Biochemist: The target is a peptidase A2 domain-containing protein from Cyanophyceae: MGEVRVTVKLINATDEKLINRGLLNPNLLRVYETQALVDTGATHAVIPMNIVQLLGLKISGQQIAEFADSRQEVVGLTSSVIIQIEGLDTIQTALVTGSEVLIGQTVLEDLNLLVDCRGERLTLNSKTS

The starting minibinder is: DKKFSELQDFLLAFLNDEQRKQFEEFLDDFAEASDDDDDDDDEFVYKFIKEFFKFFAKLLASQ

Structural biologist: All structures and binding effects here are computed rather than measured, and may be mistaken.

Biochemist: Evaluate the effect on affinity of Asp35→Glu, at a binder loop position with no steady target contact.

Structural biologist: No discernible effect is predicted. Glutamate only grazes the target's Ser60 and Ser79, probably too lightly to matter. The starting design stays.

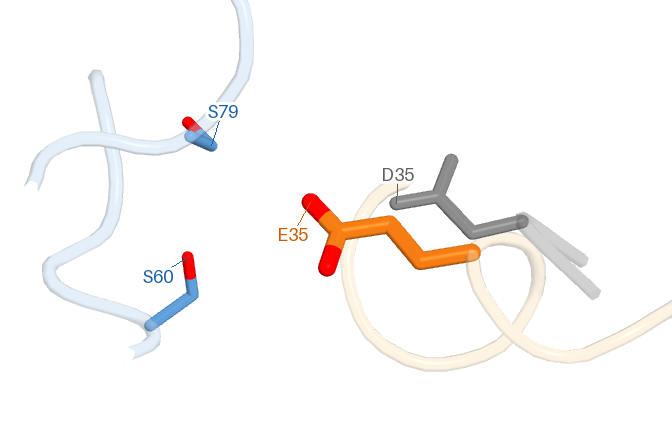
Asp35→Glu beside target Ser60 and Ser79, with the old side chain gray, the new one orange and target residues blue. Throughout, dashed lines are the polar contacts of just the one model drawn; some don't hold up in repeat predictions, and the text doesn't count them.

Biochemist: Characterise the binding outcome of Glu24→Pro with Phe48→Val. Glu24, in helix 2, brushes the target's Arg30; Phe48, in helix 3, rests against its Leu18 and Leu23.

Structural biologist: Impaired binding is predicted, and the mutant cannot be placed reliably on the target. Proline may disrupt the helix and valine may cover the leucines poorly; either could be responsible.

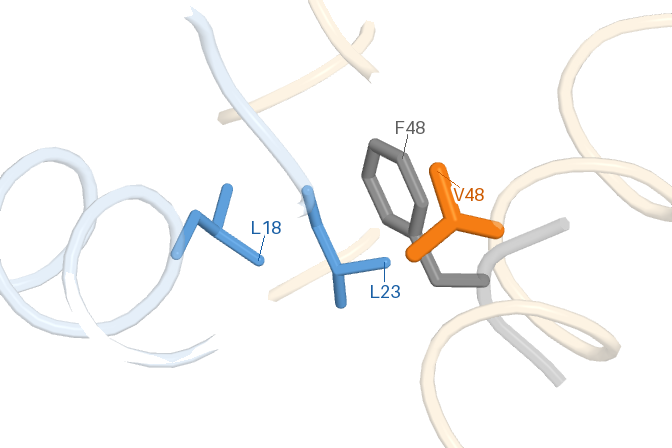
Phe48→Val, overlaid on the earlier pose, with target Leu18 and Leu23.

Biochemist: Does Glu24→Tyr alone, at that light contact with target Arg30, strengthen, weaken or preserve binding?

Structural biologist: Strengthens, by this estimate. Tyrosine lies against the target's Leu28 and Arg30 and hydrogen-bonds to the Leu28 backbone, so its ring and hydroxyl both seem useful. This becomes the best design so far.

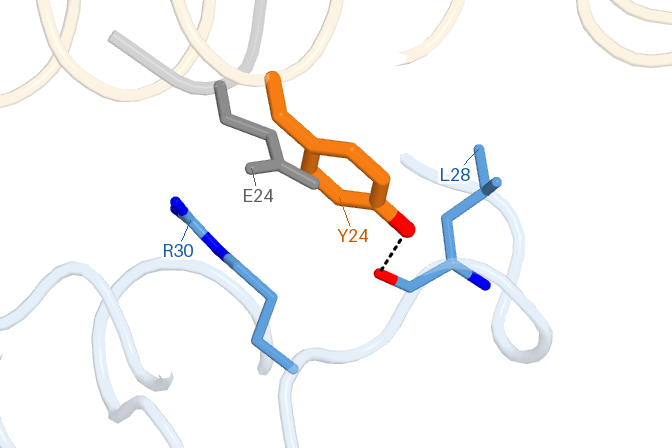
Glu24→Tyr with target Leu28 and Arg30.

Biochemist: Evaluate Leu12→Ile with Phe44→Ala. Leu12, in helix 1, touches the target's Leu28; Phe44, in helix 3, nestles among its Lys17, Leu18, Arg21 and Leu23.

Structural biologist: Predicted affinity decreases. Isoleucine keeps its contact, but alanine makes no steady one. The binder's Asp41 also loses its salt bridge to target Arg21, and Phe48 leaves target Leu18. The missing ring is the likelier cause, though it isn't isolated.

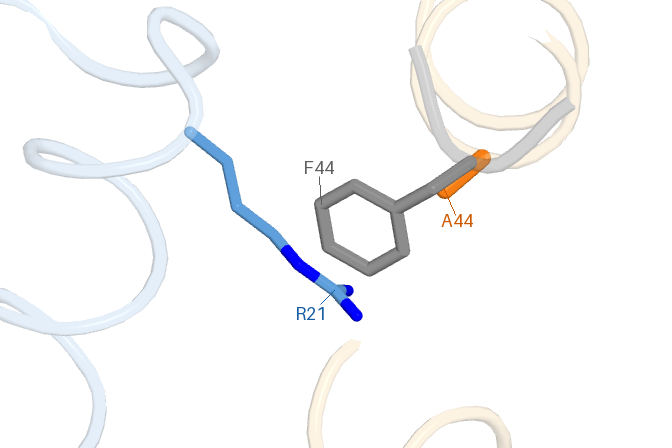
Phe44→Ala with target Arg21, the old binder overlaid on the new pose.

Biochemist: Characterise Asp28→Glu with Phe44→Arg. Asp28, in helix 2, forms a salt bridge with the target's Arg30, and Phe44 occupies the patch just described.

Structural biologist: Modelled binding is impaired. Glutamate keeps the bridge, but arginine finds no steady partner, perhaps repelled by the target's Lys17 and Arg21. The binder shifts: Asp35 now pairs with both of those, while Phe4 and Val45 leave target Leu23.

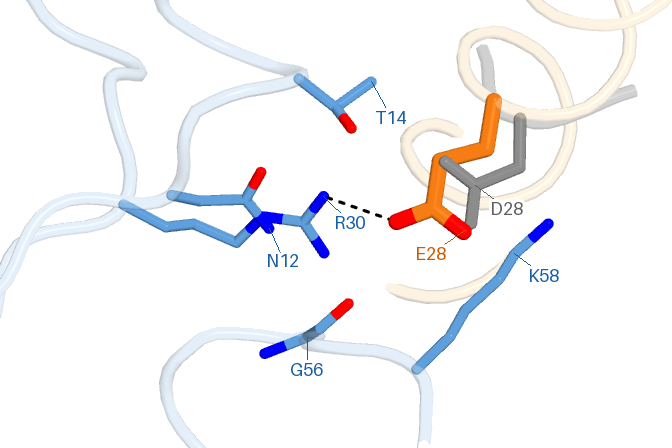
Asp28→Glu near target Thr14, Arg30 and Lys58, the old binder overlaid on the new pose.

Biochemist: What is your best estimate for Leu27→Asn? This helix 2 leucine sits against the target's Leu24.

Structural biologist: It strengthens binding, by this estimate. Asparagine meets the target's Leu18 instead, while the binder's Ser5 and Gln8 lose hydrogen bonds to target Asn25. The contacts don't readily explain the gain. The best design so far now carries Tyr24 and Asn27.

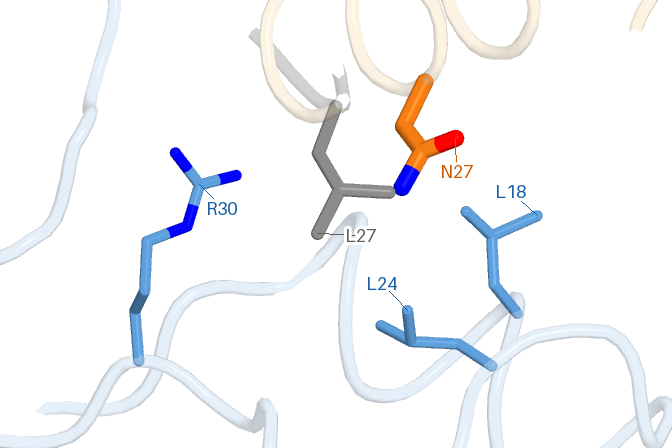
Leu27→Asn with target Leu18, Leu24 and Arg30.

Biochemist: Evaluate Ala31→Val with Phe48→Tyr. Ala31, in helix 2, touches the target's Thr14, and Phe48 covers its Leu18 and Leu23.

Structural biologist: Predicted affinity increases. Valine reaches both Thr14 and Leu18, tyrosine retains the ring's contacts, and the binder's Asp36 gains a salt bridge to target Lys17. Fuller burial of Leu18 may help, though neither mutation can claim the credit alone. Both join the best design so far.

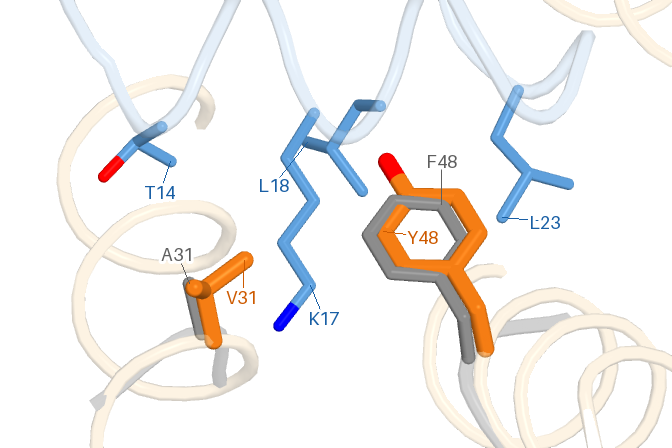
Ala31→Val and Phe48→Tyr with target Thr14, Lys17, Leu18 and Leu23.

Biochemist: Characterise Ser5→Leu, in helix 1, where serine now just skims the target's Gly22.

Structural biologist: Binding is predicted to be unchanged, so serine stays. Leucine lies along the target's Gly22, Leu23 and Leu24, but extra contact with this loop apparently adds little.

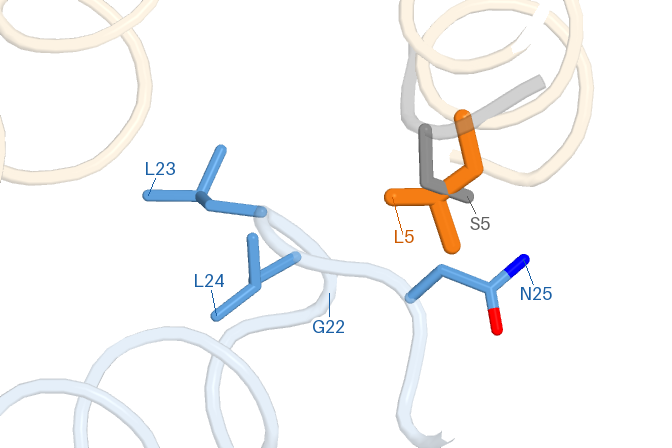
Ser5→Leu beside target residues Gly22 to Asn25.

Biochemist: Would Ser5→Arg with Asp41→Ala strengthen, weaken or preserve binding? Ser5 is near target Gly22, and Asp41, in helix 3, pairs with target Arg21.

Structural biologist: They preserve it, by this estimate, and neither is kept. Arginine hydrogen-bonds to the Gly22 backbone and touches target Leu24, while alanine gives up the salt bridge. The effects may cancel, or both may be small.

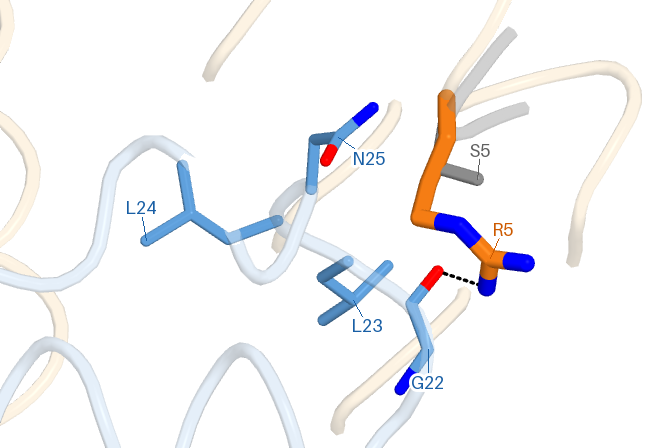
Ser5→Arg beside target residues Gly22 to Asn25.

Biochemist: Evaluate Asp9→His. This helix 1 aspartate leans on the target's Asn25 and hydrogen-bonds to it.

Structural biologist: No discernible effect is predicted. Histidine keeps the contact without the hydrogen bond, and the binder's Asp29 and Glu32 gain salt bridges to target Lys58. Such polar exchanges may be worth little in competition with water. Asp9 stays.

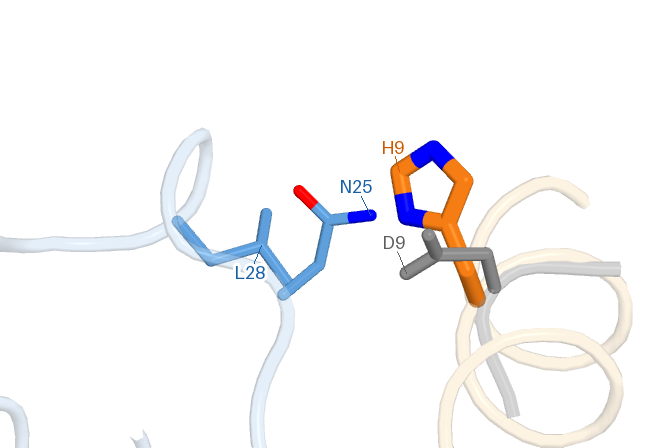
Asp9→His with target Asn25 and Leu28.

Biochemist: Characterise Arg20→Ala, in helix 2, where arginine only grazes the target's Leu28.

Structural biologist: Modelled binding is unchanged. Alanine makes no steady contact, suggesting that the arginine contributes little, but there is no gain to carry forward.

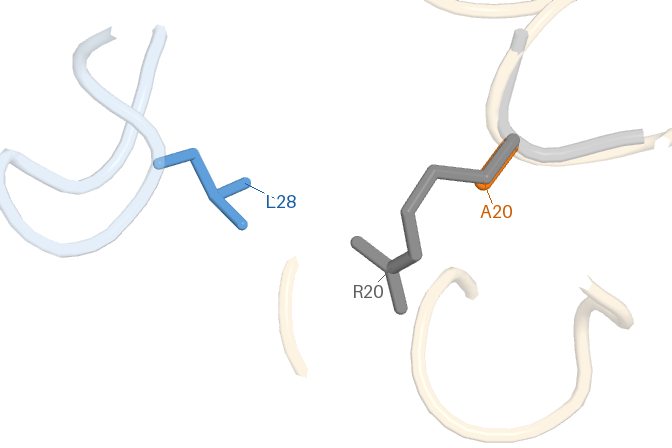
Arg20→Ala with target Leu28.

Biochemist: How do you expect Asp41→Glu to fare, lengthening the acid that pairs with target Arg21?

Structural biologist: It preserves binding, by this estimate. Glutamate touches Arg21 without a salt bridge; the binder's Asp36 loses target Lys17, while Asp29 pairs with target Lys58. These charge pairs look interchangeable, and Asp41 stays.

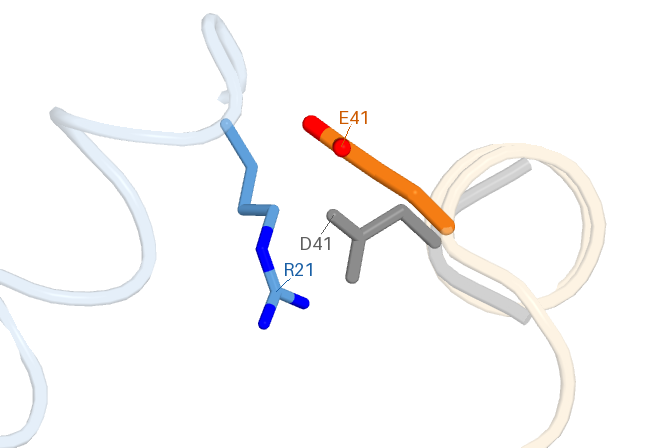
Asp41→Glu with target Arg21.

Biochemist: Evaluate Glu25→Gln, at a helix 2 position in faint contact with the target's Lys58.

Structural biologist: No discernible change is expected, and it isn't kept. Glutamine's contact is just as faint, so the charge probably does little here.

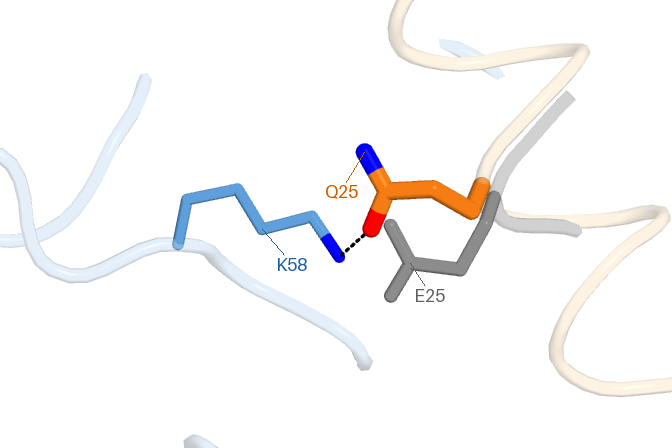
Glu25→Gln with target Lys58.

Biochemist: Characterise Arg20→Trp with Asn27→Phe. Arg20 brushes the target's Leu28, and Asn27 rests on its Leu18.

Structural biologist: Predicted binding is severely impaired, and no dependable binding arrangement emerges. Phenylalanine may crowd a position where smaller asparagine fits, but the bulky tryptophan could also be responsible.

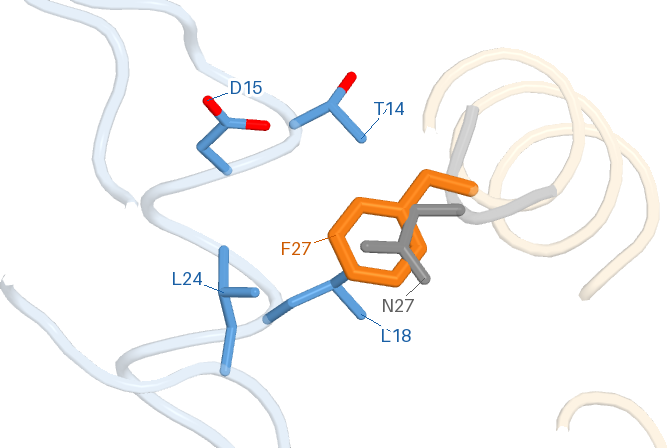
Asn27→Phe with target Thr14, Asp15, Leu18 and Leu24.

Biochemist: Does Asp28→Ser with Phe44→Glu strengthen, weaken or preserve binding? Asp28 now hydrogen-bonds to the target's Thr14, pairs with its Arg30 and touches its Lys58. Phe44 still lies among target Lys17, Leu18, Arg21 and Leu23.

Structural biologist: They weaken it, by this estimate. Serine only skims Thr14 and Lys58. Glutamate forms a salt bridge with Arg21 but abandons the leucines, and charge pairing probably cannot replace that nonpolar burial, though the serine may share the blame.

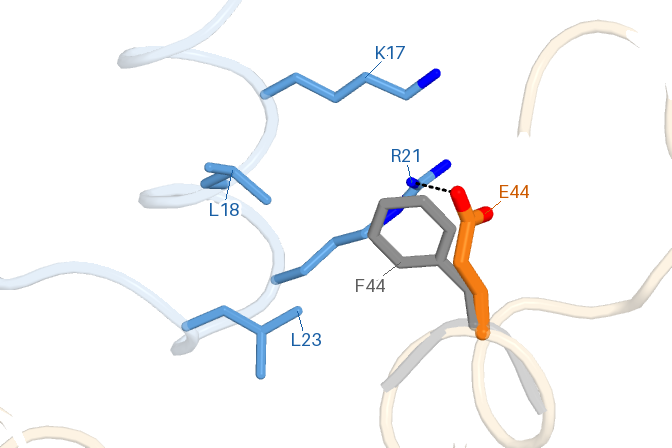
Phe44→Glu with target Lys17, Leu18, Arg21 and Leu23.

Biochemist: Evaluate Asp28→Gln alone, replacing that same partner of target Thr14, Arg30 and Lys58.

Structural biologist: No discernible effect is predicted, and Asp28 stays. Glutamine keeps only the Lys58 contact, and the binder's Tyr24 loses its hydrogen bond to target Leu28. Those polar links seem dispensable, which points further toward losing Phe44 as the problem in the earlier double mutants.

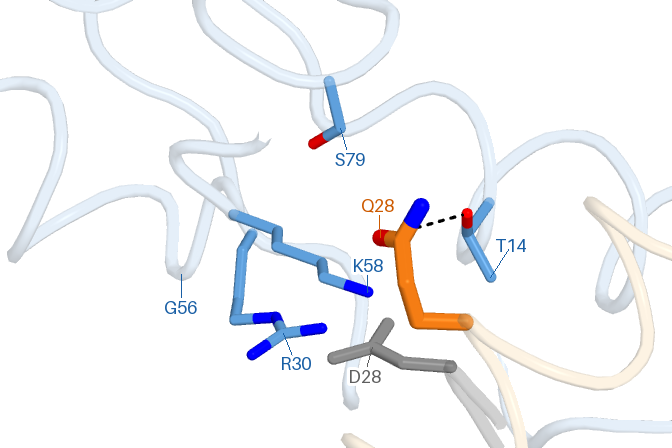
Asp28→Gln with target Thr14, Arg30 and Lys58.

Biochemist: Characterise Val31→Pro, where valine fits against the target's Thr14 and Leu18.

Structural biologist: Impaired binding is predicted. Proline holds neither contact, and the binder's Asp28 ends up near the like-charged target Asp15. Lacking a backbone NH, proline probably distorts helix 2 as well.

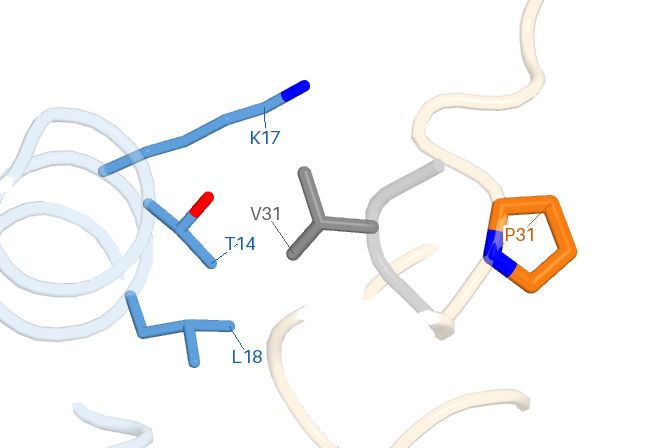
Val31→Pro with target Thr14, Lys17 and Leu18.

Biochemist: Which design comes out best overall?

Structural biologist: The one carrying Glu24→Tyr, Leu27→Asn, Ala31→Val and Phe48→Tyr. It is predicted to bind far better than the start, with a confidently modelled interface. Its sequence is: DKKFSELQDFLLAFLNDEQRKQFYEFNDDFVEASDDDDDDDDEFVYKYIKEFFKFFAKLLASQ

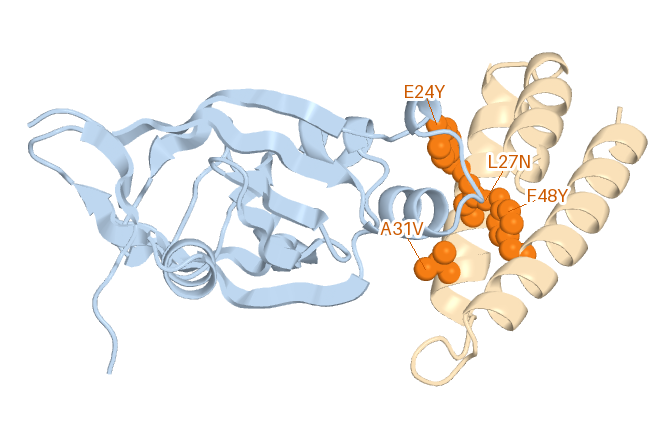
The final complex, with the target pale blue, the binder pale orange and side chains that differ from the start as orange spheres.

Biochemist: What does this target want from a binder?

Structural biologist: The predictions favor nonpolar cover for the target's Leu18 and Leu23. That comes from the binder's aromatic rings at 44 and 48, with Phe4, Val45 and Ile49 also meeting Leu23. On binder helix 2, they favor tyrosine at 24 against target Leu28 and Arg30, asparagine over leucine at 27, and a compact nonpolar residue such as valine at 31.

The binder's Asp28, Asp36 and Asp41 complement the target's Arg30, Lys17 and Arg21, but individual salt bridges appear replaceable, and the changes at binder positions 5, 9, 25 and 35 make little predicted difference. The predictions argue against proline in helix 2, large aromatics at 20 and 27 together, and trading Phe44 for a small or charged side chain.